# Binder design against a DUF424 family protein

The target is a DUF424 family protein from Thermoprotei.

Target sequence: MHQPYLKNKYNRCGISPGLRLGYCYVKVHERGKEVLVAICDEELLGKTITVGDIVIEVKPEFYRGERVEVSRIHEYIERGTVINLIGNNVVKEAAKRNKILMDAAVEFNGILHVQIVK

Starting binder sequence: EPRTERVIAFTARLRREDGVWQLHLTATRTPDVPESEVARVMRRARRRFVLSLELQRGRPLRVVEYAAFGPTELRLVLEDR

All structures and outcomes below are a model's predictions, plausible but never measured.

## Round 1: R48F and L55F

The binder's helical R48 forms a salt bridge with target E34, packs against V82 and hydrogen-bonds to the K118 backbone. Its L55, on the third strand, contacts target H29, L36 and F62. Under R48F and L55F, predicted affinity goes down. The model finds no reliable placement for this variant. Phenylalanine cannot replace the salt bridge, a plausible cost, though neither swap is tested alone.

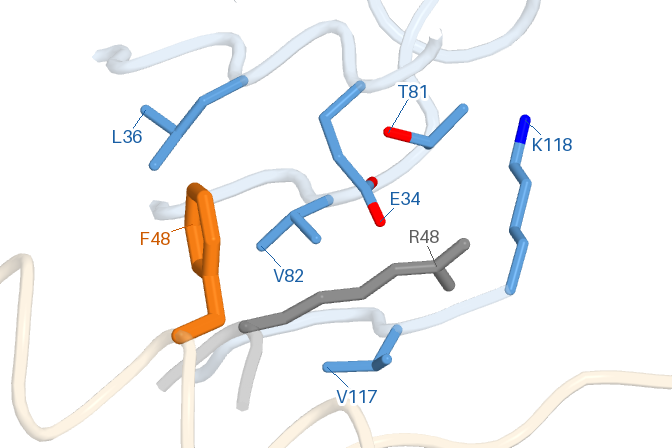
R48F beside target E34, V82 and K118, with the old side chain gray, the new one orange and target residues blue. Here and below, any dashes link polar atoms that lie close in one sampled model; the text goes by what most predictions agree on, which may be fewer bonds.

## Round 2: L55M and Q56R

Binder L55 and Q56 both lie against target F62, and Q56 makes a backbone hydrogen bond with K59. The swaps are L55M and Q56R, and the predicted verdict is a large loss. The binding mode is again uncertain. Arginine may be unwelcome near the target's positive K59 and R31, but the methionine could also be responsible.

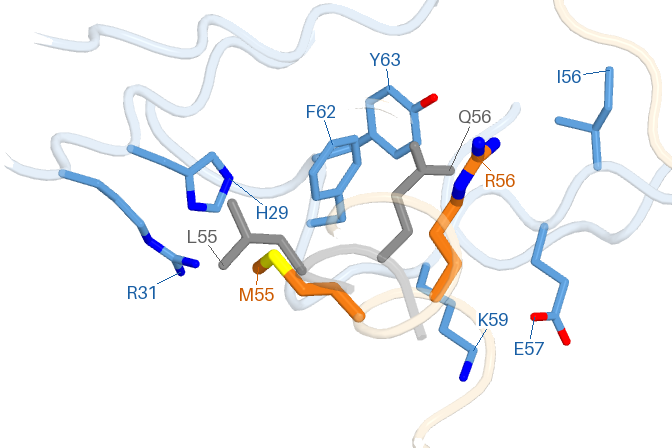
L55M and Q56R near target H29, R31, K59 and F62.

## Round 3: R13I and L51S

R13, on the binder's first strand, rests on target V106, while its helical L51 touches target R31 and L36. If the binder takes on R13I and L51S, its engagement is expected to be roughly preserved. The isoleucine reaches target I54, and the serine finds no lasting partner. New and lost packing may cancel.

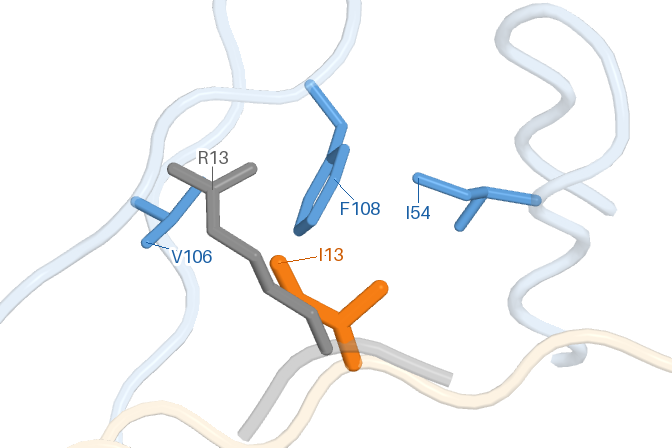
R13I with target I54, V106 and F108.

## Round 4: T4V and F10M

The binder's loop residue T4 has no regular contact, whereas its F10 pairs backbone to backbone with target Q115 and covers V117. In silico, the T4V/F10M variant's affinity is about on par with the starting design's. The valine grazes target N98, and methionine keeps both F10 contacts, suggesting that an aromatic ring is optional here.

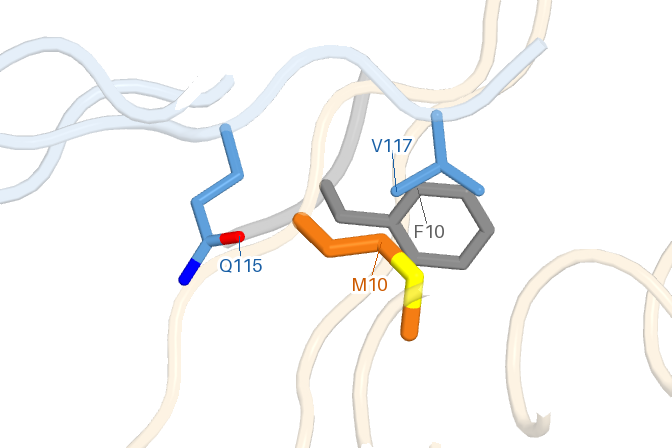
F10M with target Q115 and V117.

## Round 5: T11S

T11, on the binder's first strand, hydrogen-bonds to the target's A104 backbone and packs against V106. Under T11S, predicted affinity goes up, and this variant becomes the current lead. Serine keeps the V106 contact but loses the hydrogen bond. The contacts do not explain the gain, though shedding a methyl group may ease a tight fit.

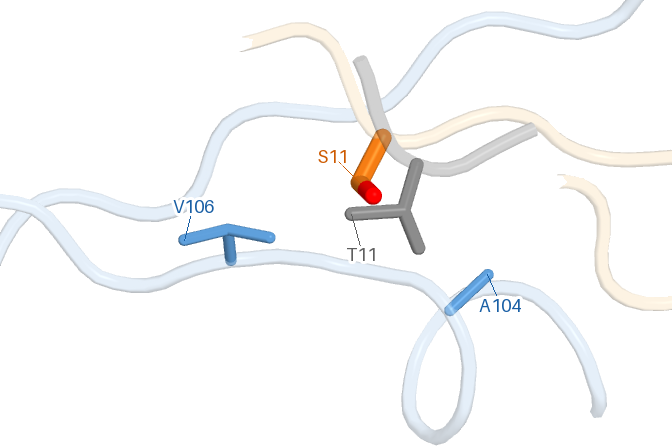
T11S with target A104 and V106.

## Round 6: T30S and L55F

The binder's loop residue T30 leans on target I100, and its L55 now touches target H29 and F62. For T30S with L55F, the computed verdict is a large gain, and both swaps join the current lead.

The binder repositions. S30 only brushes I100, while F55 settles on target I54 and I56, a hydrophobic surface that should suit a phenyl ring. Binder S11 gains the A104 hydrogen bond, and binder R15 leaves target D53. Credit cannot be divided between the swaps, but the contrast with round 1 suggests that F55 was not the main problem there.

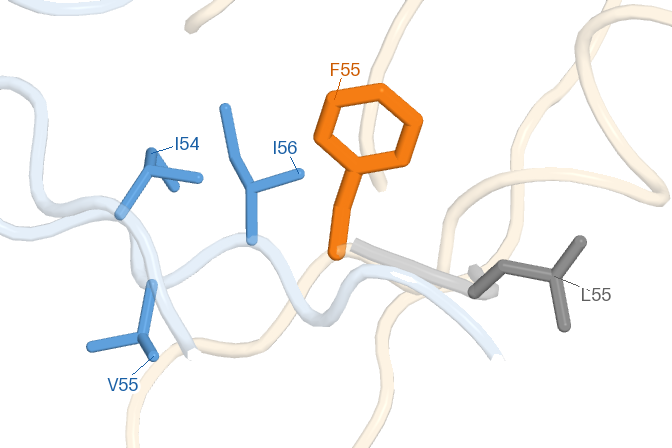
L55F with target I54, V55 and I56, the old binder overlaid on the new pose.

## Round 7: F10W

Binder F10 still pairs with target Q115 and covers V117. If the binder takes on F10W, its engagement is predicted to be severely impaired. Tryptophan keeps both contacts, but the binder moves: S11 loses target A104 and A105, L14 leaves target V51, and R15 returns to target D53. Since methionine was tolerated, the larger double ring probably demands too much room.

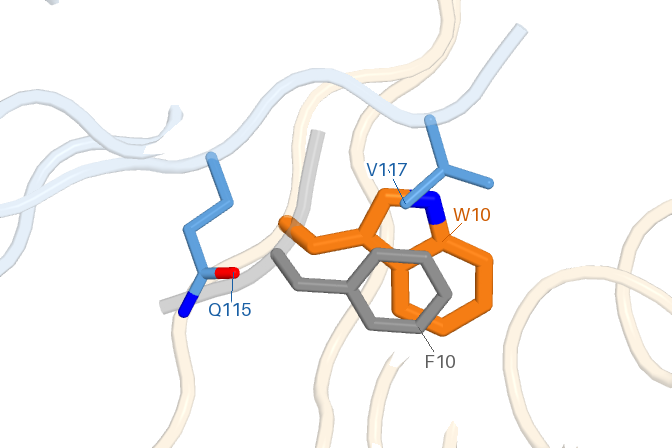
F10W with target Q115 and V117.

## Round 8: S11G

Binder S11 hydrogen-bonds to the target's A104 backbone and contacts A105 and V106. In silico, the S11G variant's affinity improves on the current lead, which it replaces. Glycine only skims A104 and V106, but the binder's helix gains contacts: R44 bonds to target K118, R48 meets V82, and F49 bonds to Q115. As in round 5, less bulk at position 11 seems to let the surrounding interface seat better.

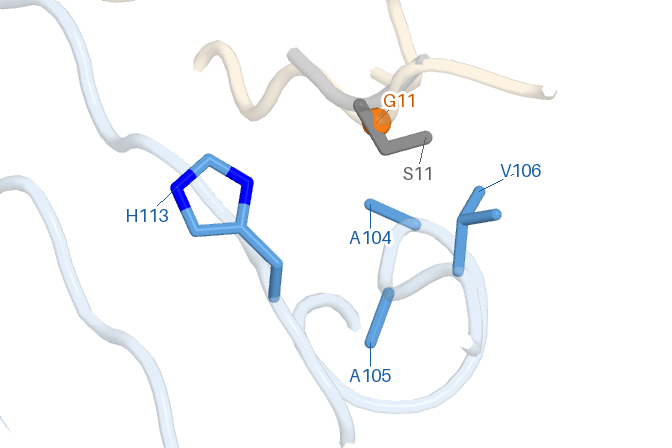
S11G with target A104, A105, V106 and H113.

## Round 9: V7E

V7, in the loop before the binder's first strand, packs against target N98 and I100. Under V7E, predicted affinity drops sharply. Glutamate hardly reaches either residue, the binder shifts, and its I8 loses the backbone hydrogen bond to target V117. A charge beside hydrophobic I100 probably unsettles this end of the strand pairing.

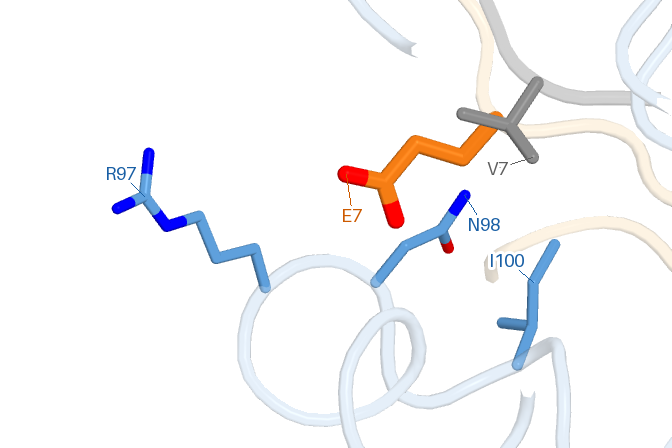
V7E with target R97, N98 and I100.

## Round 10: T4S

Binder T4 has no persistent target partner. The swap is T4S, and the predicted verdict is neutral, so the current lead stands. Serine finds no partner either. Together with round 4, this suggests that the position contributes little to recognition.

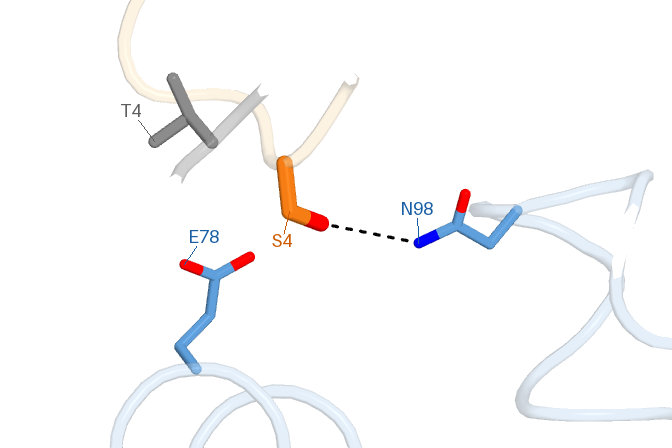
T4S near target E78 and N98.

## Round 11: G11Y and R44Y

Binder G11 lies lightly against target A104 and V106, while the helical R44 forms a salt bridge with target E34 and bonds to the K118 backbone. If the binder takes on G11Y and R44Y, its engagement is expected to be greatly weakened. No dependable pose emerges. Either swap could be responsible, since one adds bulk where trimming helped and the other removes E34's charged partner.

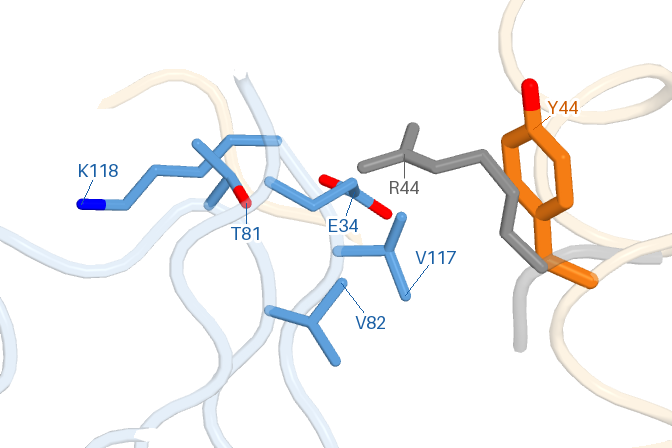
R44Y near target E34, V82 and K118, the variant overlaid on the earlier design's pose.

## Round 12: A12S

A12, on the binder's first strand, makes glancing contact with target V106 and F108. In silico, the A12S variant's affinity roughly matches that of the current lead, which is retained. Serine touches the same residues just as lightly, so there appears to be room for a hydroxyl but little use for it.

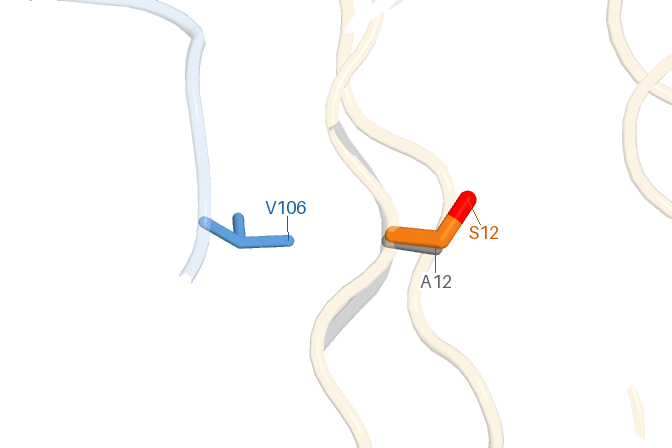
A12S with target V106.

## Round 13: R13I

Binder R13 rests on target V106. Under R13I alone, predicted affinity goes down. Isoleucine again reaches target I54, but the binder shifts, its L14 loses target V51 and I54, and its R15 forms a salt bridge with target D53. The swap was part of a neutral pair in round 3, on an earlier design; here it may compete with L14 for I54.

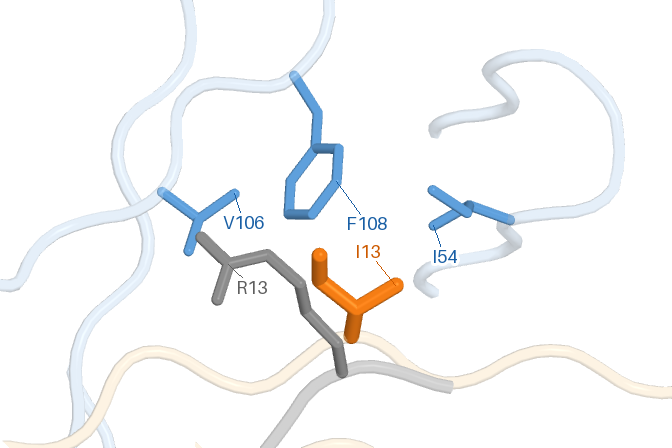
R13I with target I54, V106 and F108, the old binder overlaid on the new pose.

## Round 14: S52L

S52, at the end of the binder's helix, pairs with the target's K59 backbone and contacts F62 and Y63. For S52L, the computed verdict is a loss. Leucine keeps F62 and reaches target L36 and N84, but the backbone bond disappears and binder L14 again leaves its partners. A small residue probably allows the close approach that backbone pairing needs.

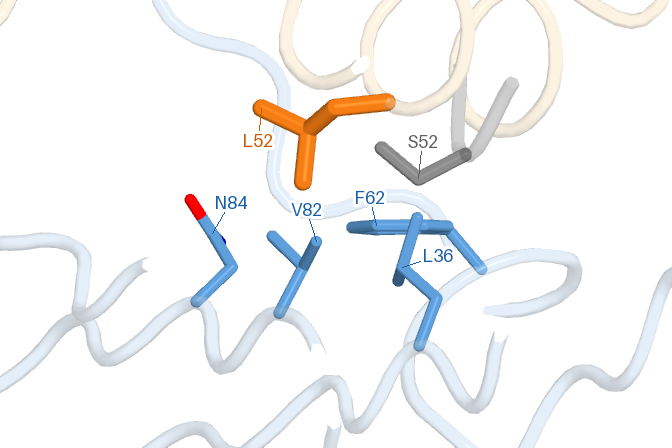
S52L with target L36, F62, V82 and N84, the old binder overlaid on the new pose.

## Round 15: R47E and Q56E

The binder's helical R47 has no stable target contact, and its Q56 now pairs with the backbone of target V55. If the binder takes on R47E and Q56E, its engagement is predicted to suffer badly. E47 also stays clear of the target, while E56 trades the pairing for contact with target F62 as the binder shifts. Repulsion from the target's acidic D53 and E57 may contribute, though the swaps cannot be separated.

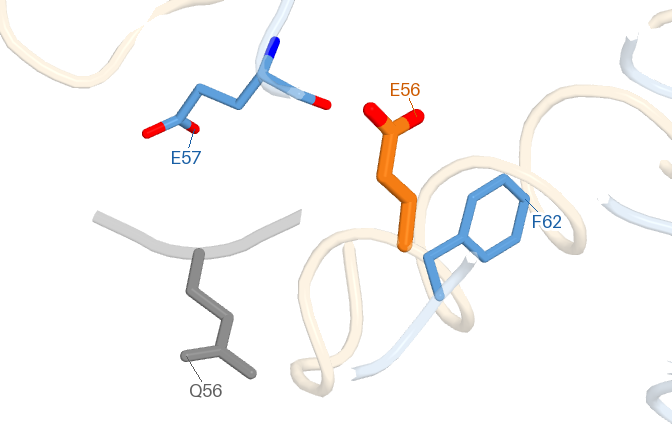
Q56E with target E57 and F62, the old binder overlaid on the new pose.

## Round 16: L14F and A45F

L14, on the binder's first strand, packs against target V51 and I54, and its helical A45 makes a backbone hydrogen bond with target Q115. In silico, the L14F/A45F variant's affinity falls far below that of the current lead. F14 exchanges V51 for target F108, F45 lies on target V117 without the Q115 bond, and binder R44 loses target K118. One or both rings are probably too bulky.

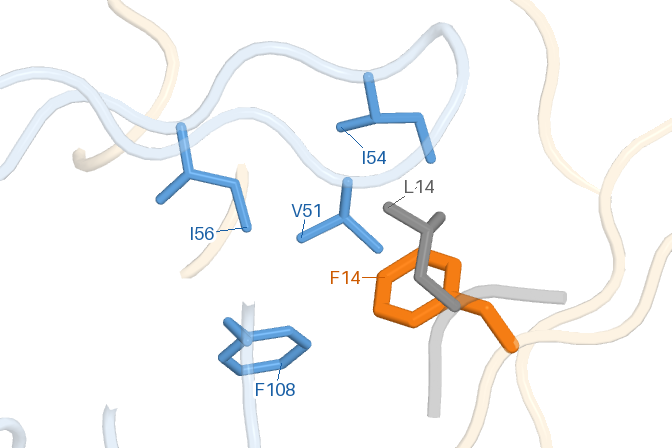
L14F with target V51, I54, I56 and F108.

## The final design

The best design is the one from round 8. It carries T11G, T30S and L55F, has a confidently modelled interface, and is predicted to bind far better than the starting design.

Final binder sequence: EPRTERVIAFGARLRREDGVWQLHLTATRSPDVPESEVARVMRRARRRFVLSLEFQRGRPLRVVEYAAFGPTELRLVLEDR

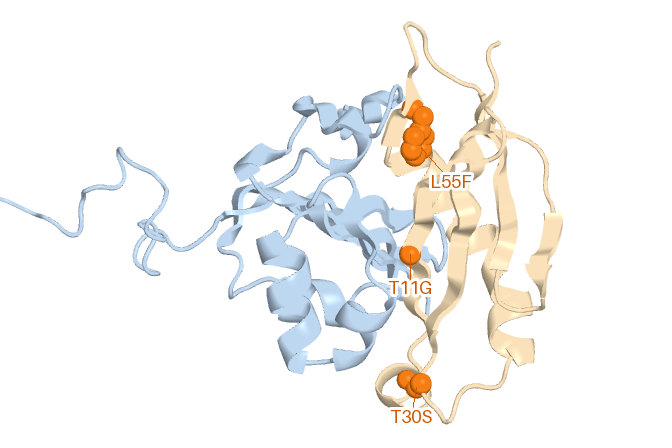
The final complex, with the target pale blue, the binder pale orange and side chains that differ from the start as orange spheres.

## What the target wants

The predictions favor backbone pairing on two fronts: binder I8 and F10 with target V117 and Q115, and binder S52, E54 and Q56 with target K59, E57 and V55. Binder positions 11 and 52 do best small, with glycine and serine respectively.

The favored design also covers exposed hydrophobic residues, placing binder V7 on target I100, F10 on V117, L14 on V51 and I54, and F55 on I54 and I56. Binder arginines 44 and 48 supply positive charge to target E34, although both were replaced only alongside other swaps.

The predictions argue against glutamate at binder position 7, tryptophan at 10, isoleucine at 13 and leucine at 52. Paired swaps cast less certain doubt on charge at 56 and aromatic rings at 11, 14 and 45. Several predicted losses share a shift that brings binder R15 to target D53 and takes L14 off target V51, so a new contact is worth having only if the rest of the interface stays seated.